A binder for this cyclic nucleotide-binding domain-containing protein from Hyphomicrobiales must reconcile two kinds of chemistry. The site is a long, largely helical surface rich in leucine and isoleucine, interspersed with arginines and polar groups that need either water or a partner.

Target sequence: MALIEDIALLNRVDLFRELGEDKLRLIAFGAERRRLQPGQVLFRQDAPADCAFVVADGKFELTQAGRDGTGAVIGTAGPGTLLGEIAMISPVTRSMSAIALESSEIMRINRPLFRRMLEEYPEIAEIIRRRLAGSLEQLSRDIGKLADRFQD

Starting design, a 63-residue minibinder: SEIEEQYEKQLKQVDKYYDALKNGEPPSDDEDAEKTKELIKLAERIKKTIKELLKAVRVLDAQ

Co-folded model of the target and the binder:
């Protein structure tokens, strides 16, 4: 069944696995599947973001503006990858571009859907707050690079 | 929340580094100038990221 396959896909994503099956069923029901052909852009760096994507099949190239303003490849995204997690919660811009490298399929999770889940299941907020605490630890390394400039 | 306070504190710290990079001593040579430009861009990215994450934290805290 397509719903069973959607739930299995979502269980591969760390954030969604933590939510529990009842929430996965709601996400799967409300999410939109979309196919992309090779070379099609899923999203561009600096564009407004109102949704996250889970890669269901295929592969995306991730690029970010480099030193000379040209796009530098920073990685790839395959099945089970969540792209744009924060966009489900609040307005942000894309930190990178994603372009299909081959025939691909994504599951789109829009912010209104996820915000309704936050309202109905406040316990989700604690799960996400813990993940944001981890993100702060990651940022601390980059902040340390700035601090190093001012040390002797 | 505690997370919001931590993010706000880090934003203030990055703002201080950013101002020092922009208004501090001129770079001593071309290599130092290039490094300074890289650190300014890094600071700008970090500030933007923290501001966006703060918005998300505030939405979560309202739940």

All structures and effects on binding described here are computed, and none has been tested by experiment. The binder lays two helices against the site. Each variant is made from, and compared with, the working design, the best so far. Residues numbered above 63 are the target's, and the rest are the binder's unless stated otherwise.

Glu8Leu/Asp29Ser removes acidic side chains from the first helix and the connecting loop, neither in steady contact with the target. The variant ranks higher and becomes the working design. The new residues also make no lasting contact, although Tyr7 gains a hydrogen bond to Ser135, Gln10 meets Leu139 and Ile46 meets Leu146. The benefit is presumably indirect and cannot be assigned to either replacement.

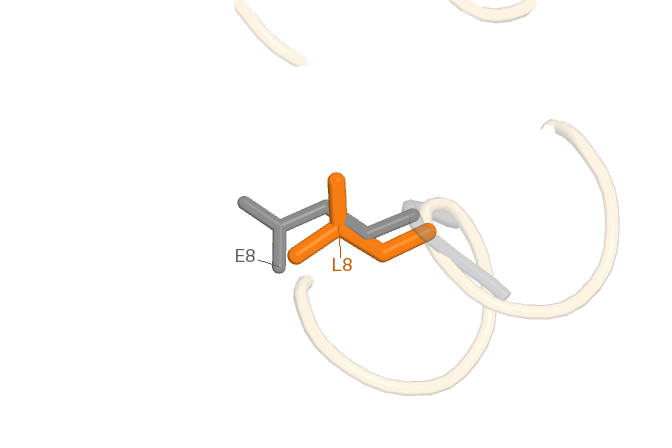
Glu8Leu, with the old side chain gray and the new one orange; target residues, blue in other close-ups, are too distant to appear. Only one of the repeated predictions is pictured each time, with dashes for its possible hydrogen bonds; the text counts only contacts that most of the models share.

Gln6Ile/Tyr7Trp alters neighbors that both rest on Leu136; the tyrosine also touches Leu139 and hydrogen-bonds to Ser135 and the Leu132 backbone. The pair is expected to reduce affinity. Ile6 keeps its partner, and Trp7 covers Leu132, Ala133 and Leu136, but the hydrogen bonds of both Tyr7 and nearby Gln10 disappear, which may outweigh the new packing.

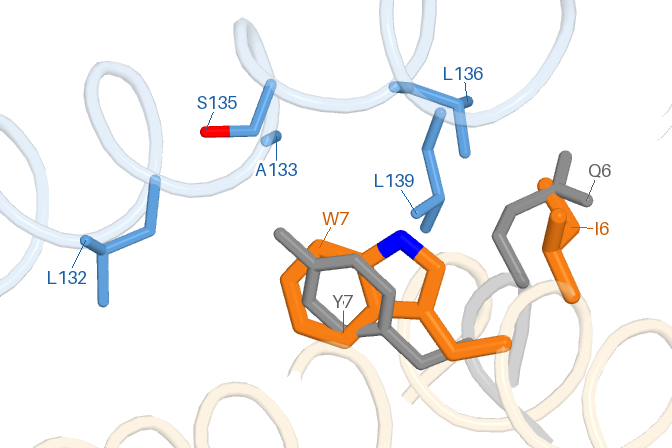
Gln6Ile/Tyr7Trp beside target Leu132, Ser135 and Leu136.

Tyr7Phe/Leu60Val removes that tyrosine's hydroxyl and shortens a second-helix leucine lodged among Ile89, Leu118, Ala125, Ile128 and Arg129. The ranking hardly moves, and neither replacement is kept. Phe7 lies against Leu132 and Leu136, while Val60 no longer reaches Ile89 or Leu118. Added packing elsewhere may offset these losses.

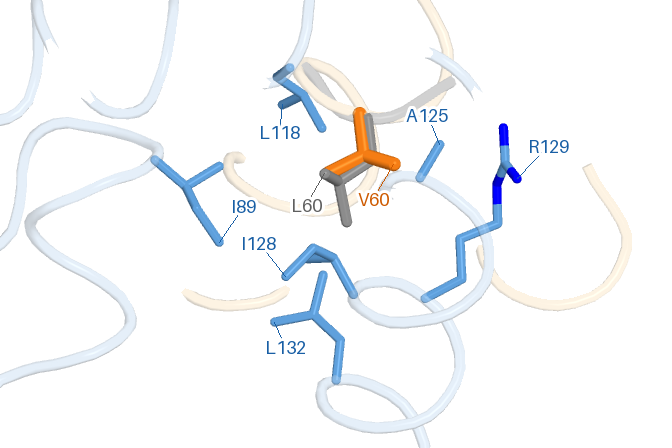
Leu60Val among target Ile89, Leu118, Ala125, Ile128 and Arg129.

In Gln10Asp/Lys55Tyr, the original glutamine touches Leu139 and Ile143 and hydrogen-bonds to Ser140 and the Leu136 backbone; the lysine bonds to the Pro91 backbone. This variant ranks far lower. Tyr55 finds Ile89 and Arg115, but Asp10 has no steady partner. A short, charged side chain probably suits this mostly nonpolar stretch poorly, though the tyrosine may share the blame.

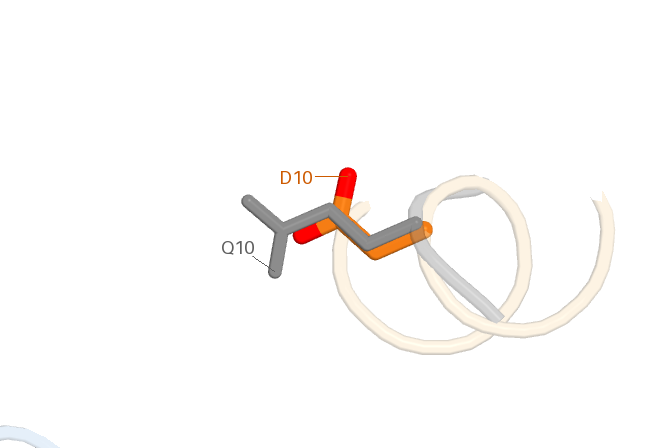
Gln10Asp, with the old binder laid onto the new pose and no target residue near enough to draw.

Glu34Arg/Ala43Phe reverses a charge that grazes Arg67 and enlarges a second-helix alanine seated on Leu146. Reduced affinity is predicted. Arg34 makes no stable contact, and Phe43 only brushes Ile143. The ring may not fit where the methyl group does, and the arginines may repel each other.

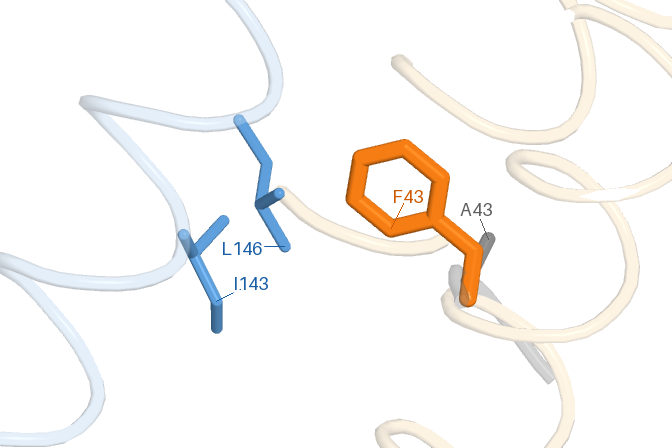
Ala43Phe near target Ile143 and Leu146.

Tyr17Asp/Ala43Glu replaces the same alanine along with a first-helix ring that spans Ile143, Leu146, Ala147 and Phe150. The result ranks far lower. No reliable binding pose emerges, so contacts cannot be read, but pressing carboxylates against a hydrophobic patch would plausibly carry a heavy desolvation cost.

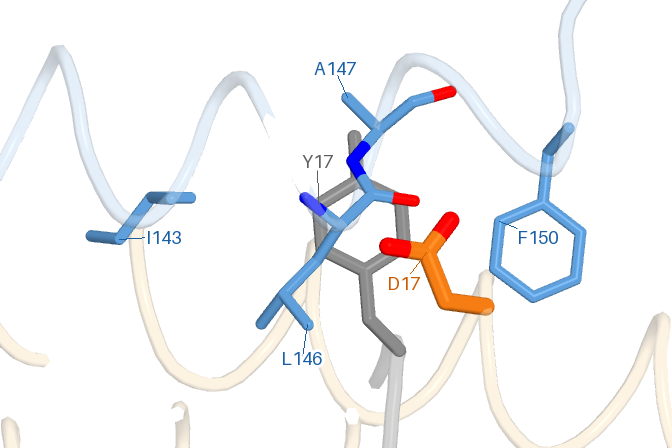
Tyr17Asp laid onto the earlier design's pose, beside target Ile143, Leu146, Ala147 and Phe150.

Val14Leu adds one carbon to a first-helix side chain touching Ile143. It ranks lower. Leucine still meets Ile143, but Leu21 parts from Arg149 and Ile46 from Leu146, suggesting that the extra bulk disturbs the surrounding fit.

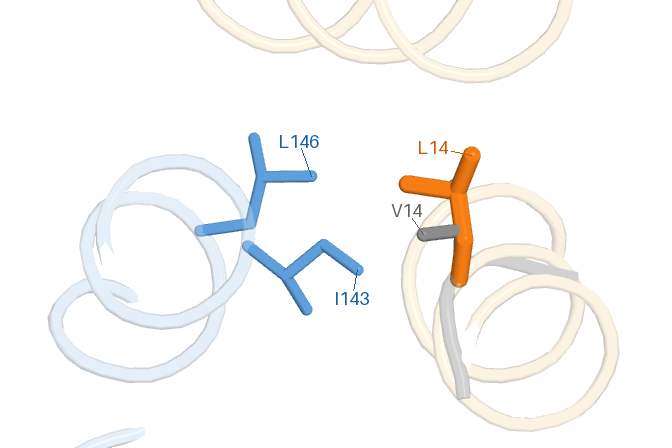
Val14Leu beside target Ile143 and Leu146.

Ala56Ile enlarges a residue late in the second helix that sits against Ile89 and bonds through its backbone to Ser90. The replacement is expected to reduce affinity. Ile56 reaches Ile86, Ile89, Ala125, Ile128 and Arg129, but the binder shifts, and Ile3, Gln6 and Tyr7 lose contacts. Local packing apparently comes at the expense of the first helix.

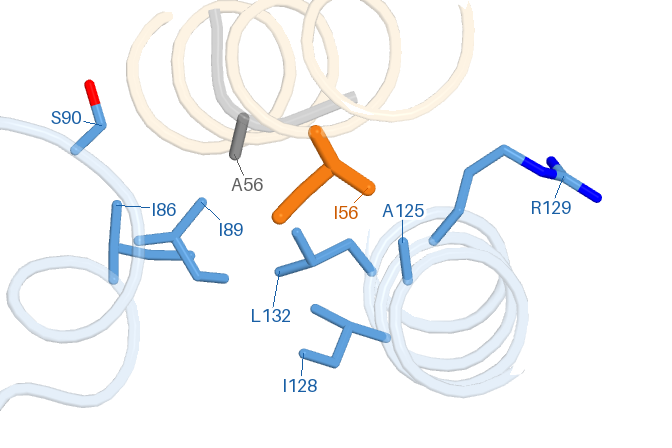
Ala56Ile among target Ile86, Ile89, Ser90 and Ile128.

Glu38Leu/Leu42Thr changes a glutamate salt-bridged to Arg67 and a leucine lying across Lys145 and Leu146. It ranks below the working design. Leu38 merely skims Arg67, and Thr42 retains only Leu146. Lost charge pairing, reduced nonpolar coverage or both could be responsible.

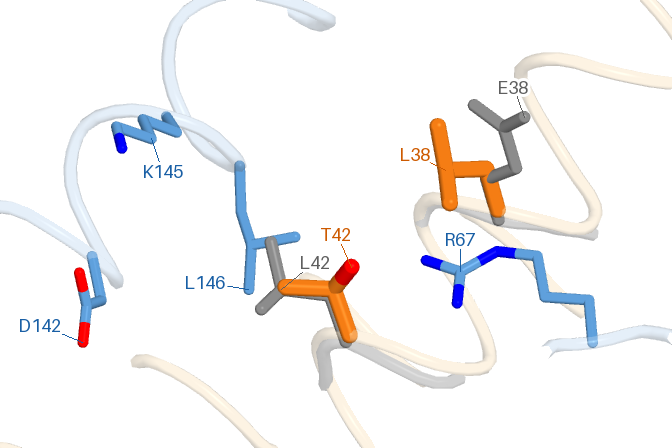
Glu38Leu/Leu42Thr with target Arg67, Lys145 and Leu146.

Lys35Glu reverses a charge at the fringe of Arg149. Predicted affinity is essentially unchanged, and the lysine stays. Glu35 remains just as peripheral, while Asp32 loses its salt bridge to that arginine, so the added acid supplies no new ion pair.

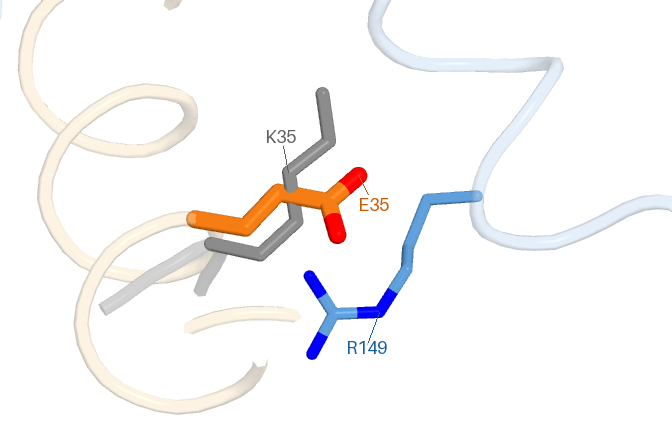
Lys35Glu near target Arg149.

Leu53Trp/Leu60Trp puts indole rings in place of one leucine touching Ile86 and another in the pocket around Leu118 and Ile128. A large reduction in affinity is expected. Both rings find nonpolar partners, including Leu132, but Glu52 loses its hydrogen bond to Thr93 and Ala56 its bond to Ser90. Their combined bulk probably keeps the second helix from seating closely.

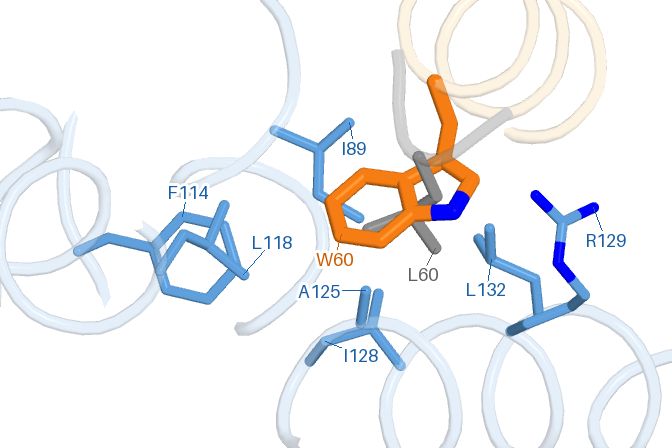
Leu60Trp among target Leu118, Ala125, Ile128 and Leu132.

Val14Tyr/Glu34Tyr replaces the valine on Ile143 and the glutamate near Arg67. The variant ranks much lower. Tyr14 meets Leu146 instead, Tyr34 has no consistent partner, and Tyr7 and Gln10 lose hydrogen bonds. Crowding at position 14 would agree with Val14Leu, although its share is not isolated here.

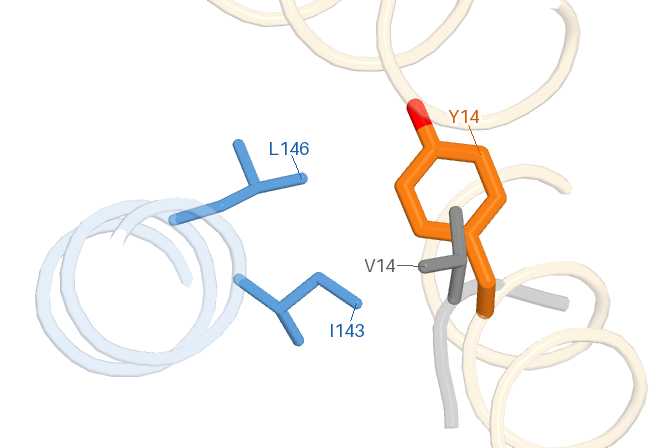
Val14Tyr beside target Ile143 and Leu146.

Ala56Leu returns to the alanine beside Ile89 and Ser90. It is expected to reduce affinity sharply. The leucine settles against Ile128, Arg129 and Leu132 as the pose moves and the start of the first helix loses contacts. As with isoleucine, the original arrangement seems to lack room for a larger residue.

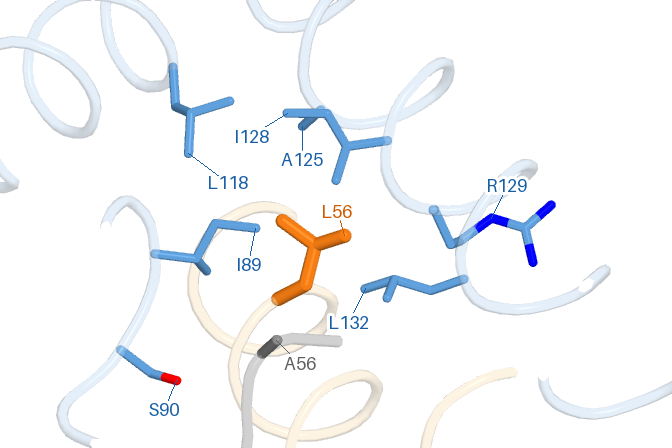
Ala56Leu with target Ile89, Ser90, Ile128, Arg129 and Leu132.

Glu52Leu exchanges a second-helix glutamate that rests on Val92 and bonds to the Thr93 backbone. The variant ranks about level and is not adopted. Leucine keeps Val92 and adds Ile86, so nonpolar contact may compensate for the missing hydrogen bond.

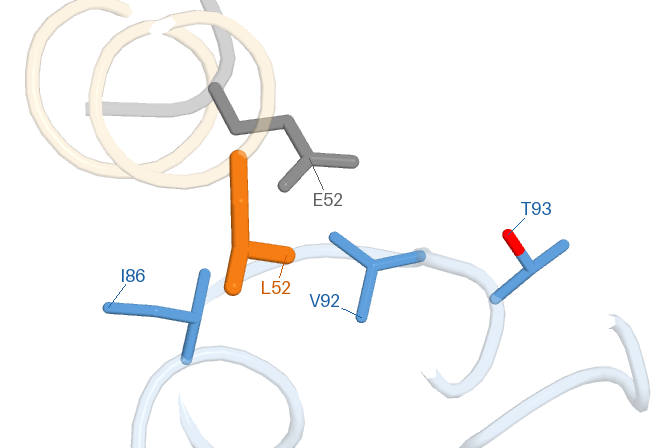
Glu52Leu beside target Ile86, Val92 and Thr93.

Leu39Asp/Val59Ser introduces polar groups where leucine meets Leu146 and Arg149, and where valine meets Ile89 and Arg115. The pair ranks lower. Asp39 forms a salt bridge with Arg149 and Ser59 hydrogen-bonds to Arg115, but Asp32 loses Arg149, and Ala56 loses Ile89 and Ser90. One ion pair thus replaces another, probably without repaying the loss of hydrophobic surface.

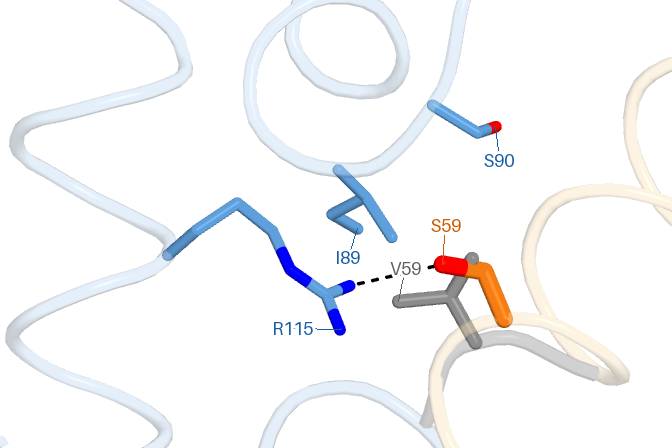
Val59Ser near target Ile89, Ser90 and Arg115.

Tyr7Phe/Lys48Arg alters the tyrosine bonded to Leu132 and Ser135 and a lysine bonded to Thr93. Affinity is predicted to fall. Phe7 contacts Leu132, Ala133 and Leu136, while Arg48 leaves Thr93 and only grazes the target's Asp46. Because Phe7 is tolerated alongside Val60, suspicion falls on the arginine, though neither replacement is tested alone.

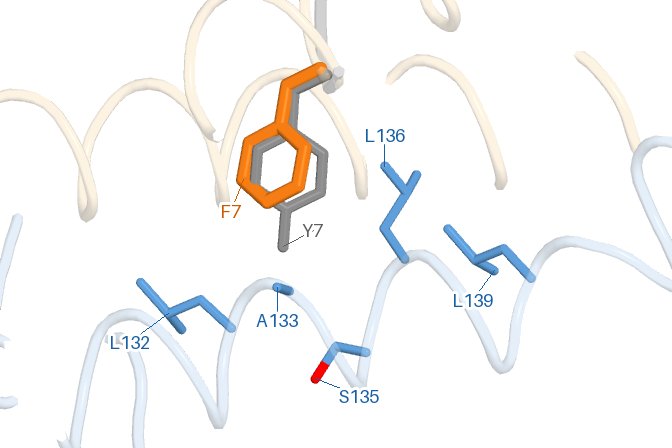
Tyr7Phe against target Leu132, Ala133, Ser135 and Leu136.

Tyr7Leu/Glu52Met removes the hydrogen-bonding groups that engage Leu132 and Ser135 from the first helix and Thr93 from the second. No clear change in rank follows, and the working design stands. Leu7 touches only Leu136, while Met52 lies on Ile86 and Val92. Nonpolar packing again seems able to stand in for these bonds.

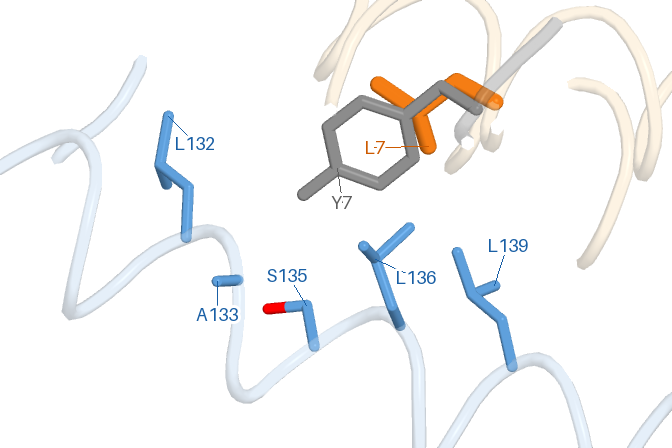
Tyr7Leu beside target Leu132, Ser135, Leu136 and Leu139.

Leu53Asn substitutes a small amide for the leucine touching Ile86. It is expected to enhance affinity and is carried forward. Asn53 lies against Leu132, Tyr7 gains packing on the same residue, and Lys48 adds a bond to the Thr93 backbone, although bonds to Ser135 and Ser140 are lost. The helices may settle more favorably, but the amide shows no hydrogen bond to the target, and the contacts do not fully explain the gain.

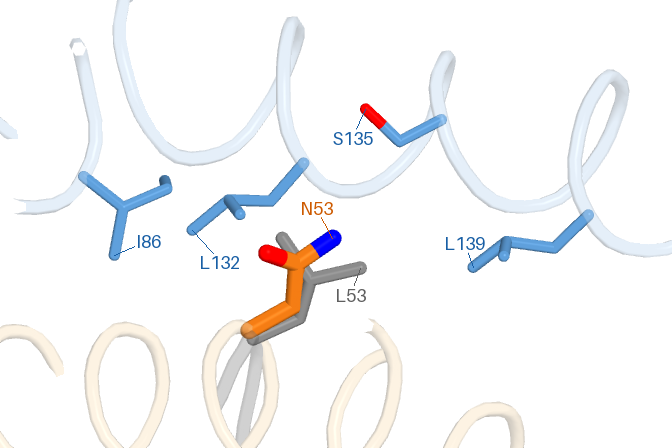
Leu53Asn among target Ile86, Leu132, Ser135 and Leu139.

The best design overall carries Glu8Leu/Asp29Ser/Leu53Asn. It ranks far higher than the starting design, and its interface is predicted with confidence.

Final sequence: SEIEEQYLKQLKQVDKYYDALKNGEPPSSDEDAEKTKELIKLAERIKKTIKENLKAVRVLDAQ

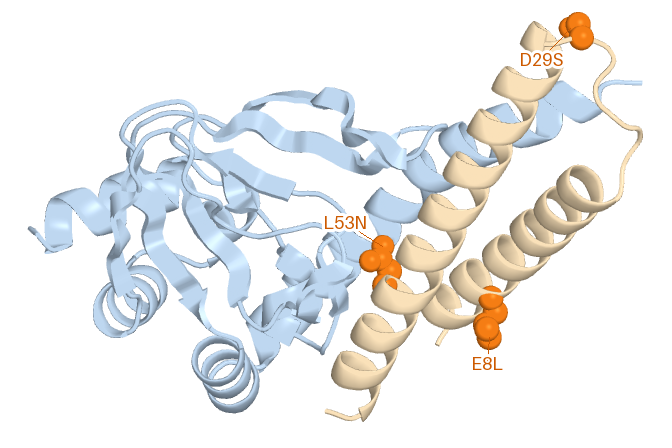
The final complex, with the target pale blue, the binder pale orange and the side chains changed from the start as orange spheres.

The predictions favor a binder that covers the target's nonpolar surface without crowding it. At one end, aromatic Tyr17, compact Val14 and Ala43, and aliphatic Leu39, Leu42 and Ile46 cover the patch formed by Ile143, Leu146 and Phe150. At the other, a small Ala56 and medium-sized Val59 and Leu60 fit the surface from Ile89 to Leu118 and Ile128. Between them, asparagine is preferred to leucine at position 53, position 52 accepts glutamate or a flexible nonpolar chain, and position 7 tolerates phenylalanine or leucine in some combinations.

The favored designs also keep Gln10 along the target helix, Lys48 at Thr93, and acidic Asp32, Glu38 and Asp61 opposite Arg149, Arg67 and Arg129, respectively. The predictions argue most directly against added bulk at positions 14 and 56. Paired replacements also caution against carboxylates facing the hydrophobic surface and against large rings at positions 43, 53 and 60.